# Changing a minibinder against a MORN repeat protein

The target is a MORN repeat protein from Prevotellaceae.

Target sequence: MAKYDDGYLKRRQINGALFGELRYYFLNGNLQQLGEYYSRDFECGIWKEYDIEGHLLKEVNKDEPYKQFSWQKVLLFTKKKDIDLNDERTYVGRYIDESNIPCWDISWHKKGEGFGRNVVIDARNGRIINETISCMEK

Starting binder: MEVSELEVFRIERLARQLAHKAHREGKDIYSPETFEEAFRVVKEEFPDVDDSILRYIVMEEFEEFRRRYLR

Predicted starting complex, target first:
Amino acid sequence: MAKYDDGYLKRRQINGALFGELRYYFLNGNLQQLGEYYSRDFECGIWKEYDIEGHLLKEVNKDEPYKQFSWQKVLLFTKKKDIDLNDERTYVGRYIDESNIPCWDISWHKKGEGFGRNVVIDARNGRIINETISCMEK
Amino acid sequence: MEVSELEVFRIERLARQLAHKAHREGKDIYSPETFEEAFRVVKEEFPDVDDSILRYIVMEEFEEFRRRYLR
Repeated sequence: MAKYDDGYLKRRQINGALFGELRYYFLNGNLQQLGEYYSRDFECGIWKEYDIEGHLLKEVNKDEPYKQFSWQKVLLFTKKKDIDLNDERTYVGRYIDESNIPCWDISWHKKGEGFGRNVVIDARNGRIINETISCMEK
Repeated sequence: MEVSELEVFRIERLARQLAHKAHREGKDIYSPETFEEAFRVVKEEFPDVDDSILRYIVMEEFEEFRRRYLR
């Protein structure tokens, strides 16, 4: 369990409970950080950081590395594959790999199947760079 | 002052990402070796967070991964 330090967190769900807004505050009530996130899996949009006196320190566009294959294209992929984004076994993450390649990491279980599926998509061009079927071991 | 709620959110996300990576790479998500690999990555990213806190969060996320994706 996380320990309280000198701030607190507010969350607000948007876009049908898949996207949310995260606000983190200093103890004096001033905003420290503000940004959006998808589920509990990635930060997105423009994140803003402030000092304790309320001055904007920086903005970071968390989507910038993934702009060539954005969320809208990921959403299209999920529709083509009949992926249920509300299923607890569905995962959509993204990361910059060791070769500095932005990647989408998508895992799901298809309805009626007893195994999981995973793809890793190169966010520069939309190519699937890895595809895995999870064999259940007994 | 051990860890902020924002840090916990970010540690949890990284741990989930590492569990998914380990699984797709064919590593044994139940093995201590896989767990220790993930912990090292998390420690590099969050070097100022106490080791016991990081290990607890990584362990909890790995257990959640196994429950959600392997059962």

All structures and binding outcomes here were predicted by computation, and none was measured.

## Step 1: F9Y + L70K

Predicted affinity fell with F9Y + L70K. In the binder's first helix, Y9 kept phenylalanine's packing against target L22 and Y37 and added E43. In the third helix, K70 met target E137, but binder Y69 lost target Y91. That loss may have outweighed the gains, and the starting design stayed.

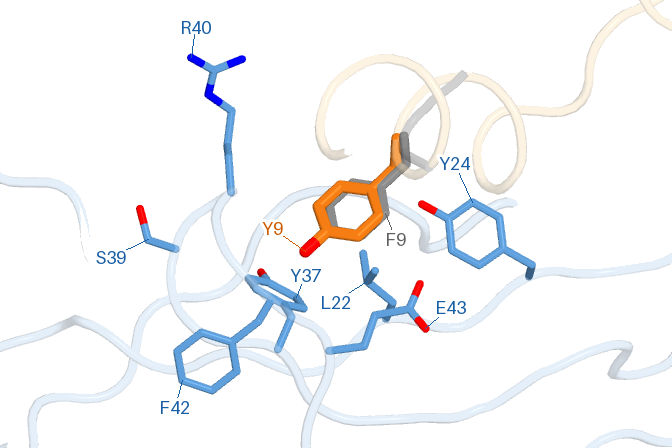
F9Y near target L22, Y37 and E43, with the old side chain gray, the new one orange and target residues blue. Dashes in these pictures mark polar contacts in a single prediction; only those that persist from model to model count as bonds in the text.

## Step 2: F9L + R16E + H23D

F9L + R16E + H23D made predicted binding far weaker, leaving no reliable pose. Binder R16 had formed a salt bridge with target D41, and binder H23 a hydrogen bond with target S134. An acid facing D41 could have been repelled, though no change was isolated.

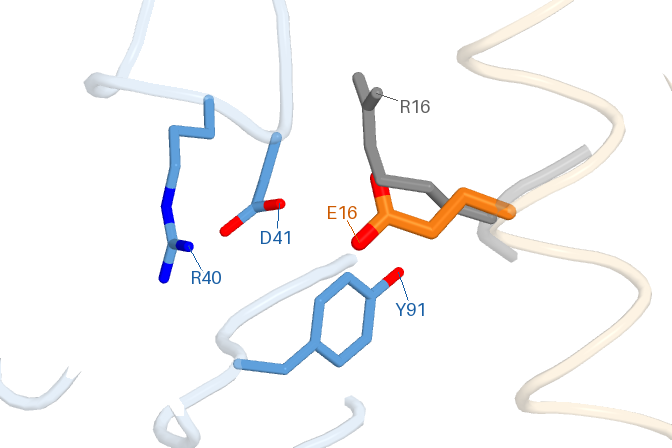
R16E with target R40, D41 and Y91.

## Step 3: Y69F

Y69F raised predicted affinity and was carried forward. Without its hydroxyl, the ring still lay against target R89 and Y91 and also reached T90. Binder L70 gained a backbone hydrogen bond with target E137, suggesting that the third helix's end sat more snugly.

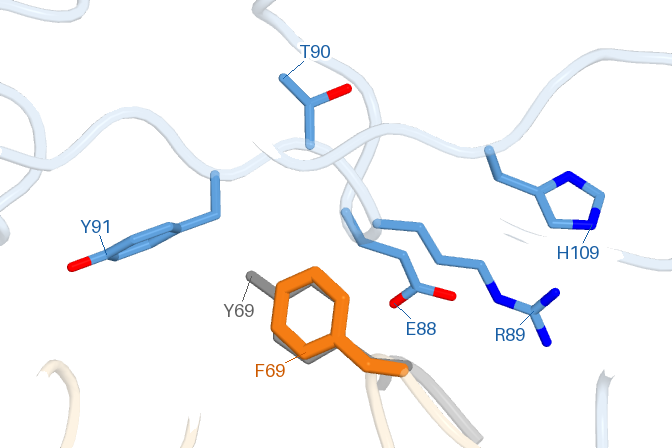
Y69F beside target R89, T90 and Y91.

## Step 4: Y56E + R68I

Predicted binding was stronger with Y56E + R68I, and both were kept. Binder position 56 had no lasting target contact either way. I68 traded arginine's hydrogen bonds to the backbone of target E88 and T90 for packing against E88 and R89, keeping its own backbone bond to R89. Binder R71 gained a salt bridge with target E88, while binder R13 lost one with target E43. Nonpolar packing may have suited this loop, but R68I was not tried alone.

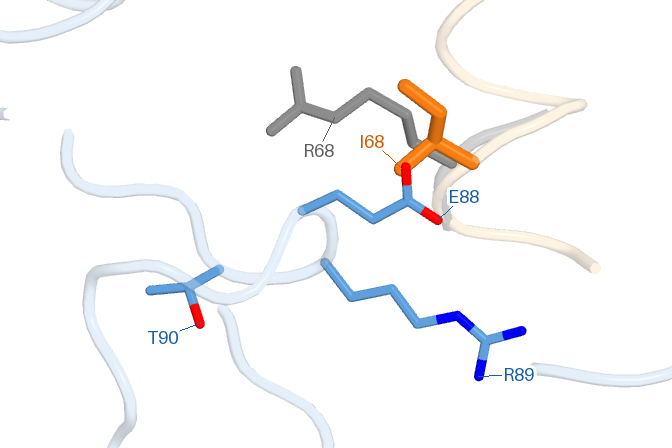
R68I at target E88, R89 and T90.

## Step 5: E5D + E61Q + E64D

E5D + E61Q + E64D left predicted affinity about level with the best design so far and was dropped. The shorter binder D5 still touched target L9 but lost Y4 and the hydrogen bond to L9's backbone. At target R40, binder Q61 replaced a salt bridge with a hydrogen bond, and binder D64 kept its bridge.

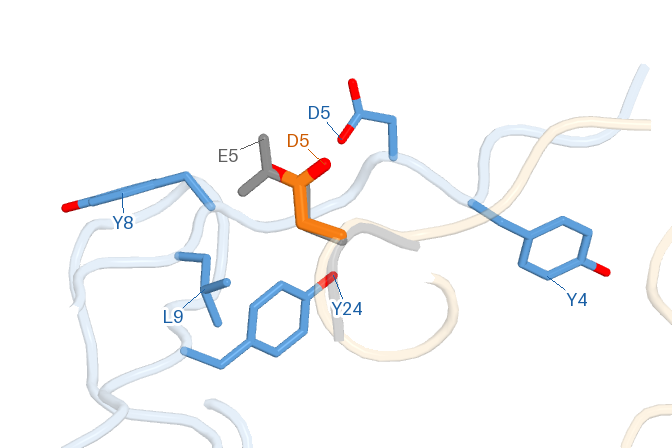
E5D near target Y4 and L9.

## Step 6: E5L

E5L weakened predicted binding. Leucine preserved packing with target Y4 and L9 but could not hydrogen-bond to L9's backbone. Aspartate had lacked that bond too, with no net penalty in step 5, so losing the negative charge may have mattered more.

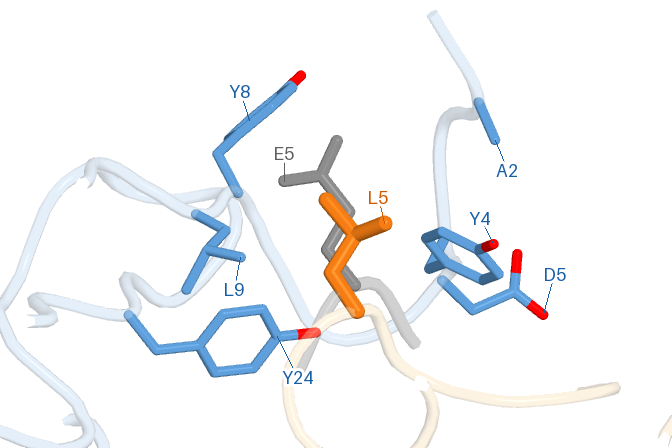
E5L near target Y4, L9 and Y24.

## Step 7: F9P

Predicted affinity hardly moved with F9P, which was set aside. Proline gave up packing with target L22, Y37 and E43, only grazing R11, while binder E12 gained a salt bridge with target R40. Although proline often disrupts helices, the aromatic ring appeared dispensable here.

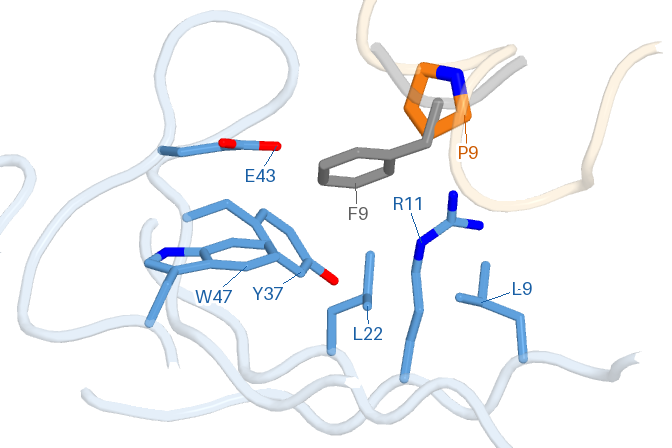
F9P with target R11, L22 and Y37.

## Step 8: F9M + E12Q

With F9M + E12Q, predicted binding was essentially unchanged, and neither was kept. Flexible M9 rested against target R11 and L22, leaving Y37 and E43. Binder Q12, like the glutamate before it, only brushed target R40. Binder E5 and R13 gained salt bridges with target R11 and E43 respectively, without net benefit.

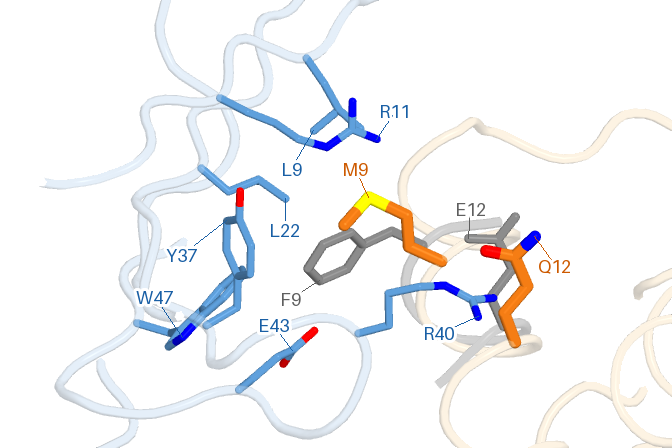
F9M + E12Q near target R11, L22 and R40.

## Step 9: L6V + F9Y + R24I

Predicted affinity fell sharply with L6V + F9Y + R24I. Binder V6 kept target Y24 but lost L22 and Q33. Binder I24 touched only target N118, giving up arginine's hydrogen bond to Y95 and salt bridge with D105. These losses at both ends of the first helix probably outweighed binder Y9's new hydrogen bond to the backbone of target F42.

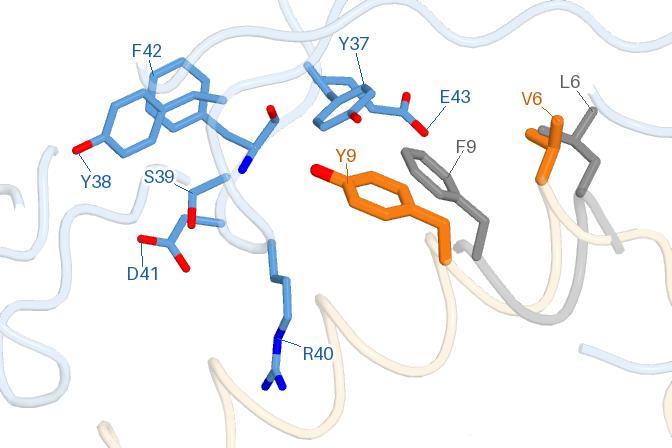
F9Y + L6V, with target Y37, R40, F42 and E43.

## Step 10: F9M + R13A + R71N

F9M + R13A + R71N strengthened predicted binding and gave the new best design so far. M9 again met target R11 and L22. The small A13 lay against target D41, whereas arginine had pressed against the like-charged R40. At the binder's tail, N71 lost a salt bridge with target E88 but removed a positive charge near R89.

Binder L6 also reached target W47, binder E12 paired with target R40, and binder H20 hydrogen-bonded to target S107. Since F9M had brought no gain alongside E12Q, reduced repulsion was a plausible but unisolated cause.

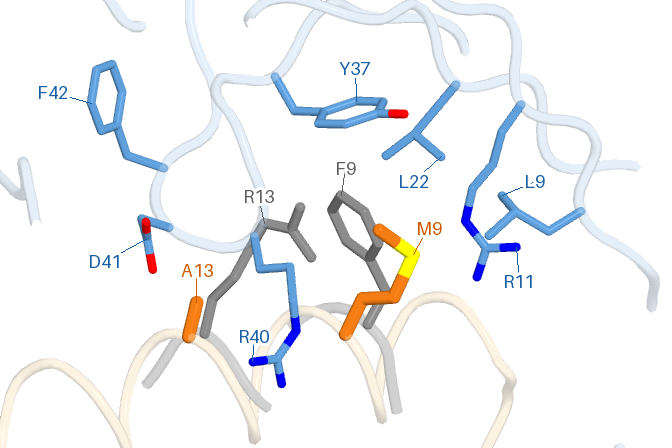
F9M + R13A with target R11, L22, R40 and D41.

## Step 11: V3L + H23V + N71F

V3L + H23V + N71F lowered predicted affinity. Binder positions 3 and 71, both in terminal loops, only skimmed the target before and after. Binder V23 touched target M136 but lost histidine's hydrogen bond and packing with S134, the likeliest cost.

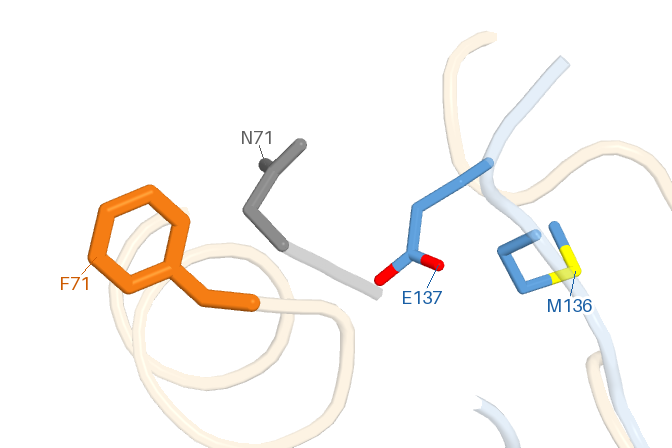
N71F near target M136 and E137.

## Step 12: E63R

Predicted binding stayed much the same with E63R, and the change was discarded. Neither side chain at this third-helix position touched the target consistently. Neighbouring E64 lost its salt bridge with target R40 at no evident cost.

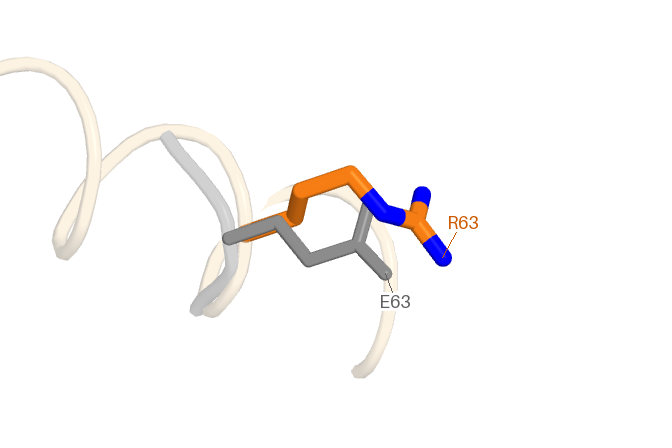
E63R, with no target residue close enough to draw.

## Step 13: L6Y + Q17E + F69R

L6Y + Q17E + F69R brought a large fall in predicted affinity. Binder Y6 added contacts with target L22 and E43, but binder R10 lost its bonds to target Q33 and E43, perhaps crowded out. Binder E17 traded a hydrogen bond to target R94's backbone for one to Y91 and put negative charge near D105. Binder R69 lost phenylalanine's packing with target R89 and Y91. Any of the three could have contributed.

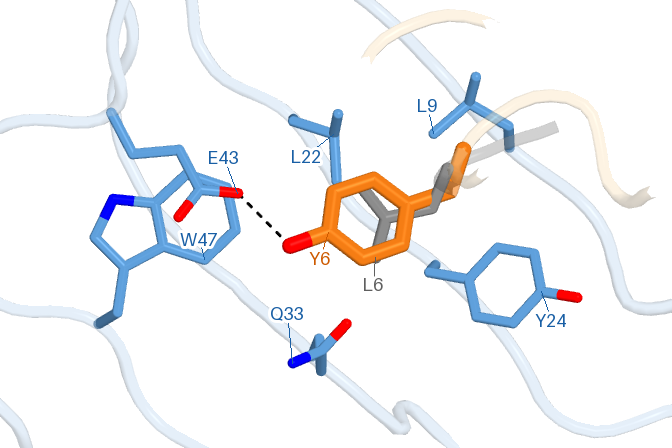
L6Y among target L22, Y24, Q33, E43 and W47.

## Step 14: M1N + E2N

M1N + E2N made little difference to predicted binding and was not kept. Binder position 1 stayed free of the target, and position 2 lost its touch on target D5. This end of the binder seemed to contribute little.

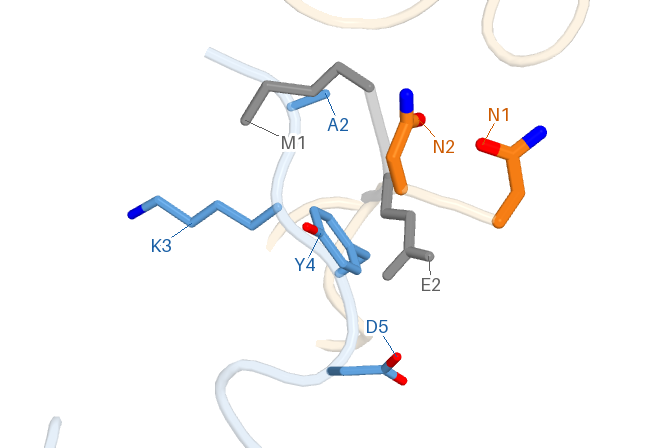
M1N + E2N near target K3, Y4 and D5.

## Step 15: E12A + H20E + N71E

Predicted binding was much weaker with E12A + H20E + N71E, and no dependable pose emerged. Alanine could not keep binder E12's salt bridge with target R40. Binder H20 had lain against target Y91 and bonded to S107, and glutamate there might have been repelled by nearby D105. The tail position had made only glancing contacts.

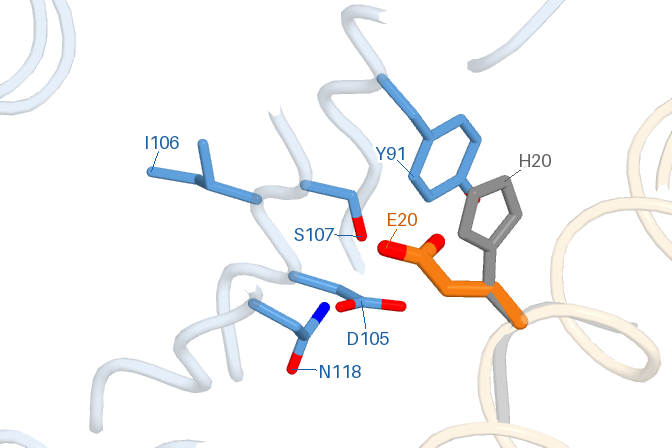
H20E laid onto the earlier design's pose, with target Y91, D105 and S107.

## Step 16: E2M + R10H

Predicted affinity dropped with E2M + R10H. Binder M2 still touched target D5. The shorter, mostly neutral H10 hydrogen-bonded to target E43 but lost arginine's salt bridge there and its bond to Q33. Binder Q17 also lost its bond to target R94. Given position 2's earlier tolerance, R10H was the likelier cause.

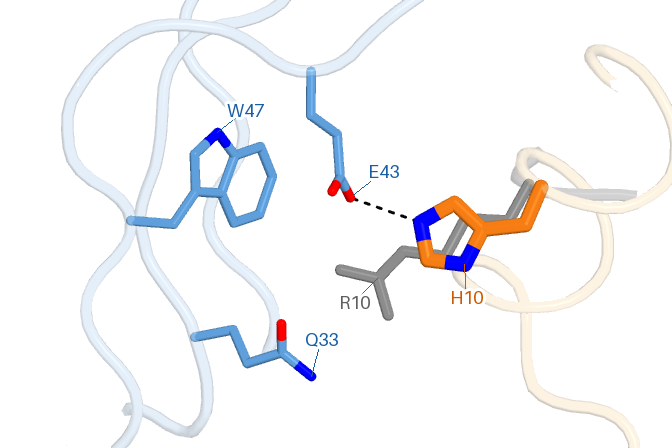
R10H with target Q33, E43 and W47.

## The final design

The step 10 design was best overall, with far stronger predicted binding than the start. It carried F9M + R13A + Y56E + R68I + F69 in place of Y69 + R71N.

Final binder: MEVSELEVMRIEALARQLAHKAHREGKDIYSPETFEEAFRVVKEEFPDVDDSILREIVMEEFEEFRRIFLN

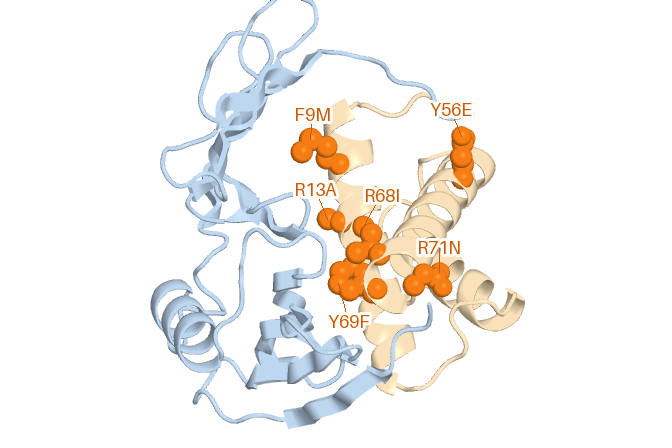
The final complex, with the target pale blue, the binder pale orange and side chains differing from the start as orange spheres.

## What this target wants

Along the binder's first helix, the predictions favored an acid at 5 near target R11, leucine at 6 against target Y24 and W47, and arginines at 10, 16 and 24 facing target E43, D41 and D105. They also favored glutamine at 17 by target R94 and histidines at 20 and 23 bonding to target S107 and S134. Position 9 was flexible, and a small residue fitted at 13.

In the third helix, the predictions favored nonpolar side chains at 68 and 69 against the target's E88 to Y91 stretch. They argued against binder acids near target D41 or D105, against replacing the first helix's polar anchors with nonpolar residues, and against extra positive charge near target R40 or R89. Most of these preferences were inferred from grouped changes, with Y69F the only gain isolated on its own.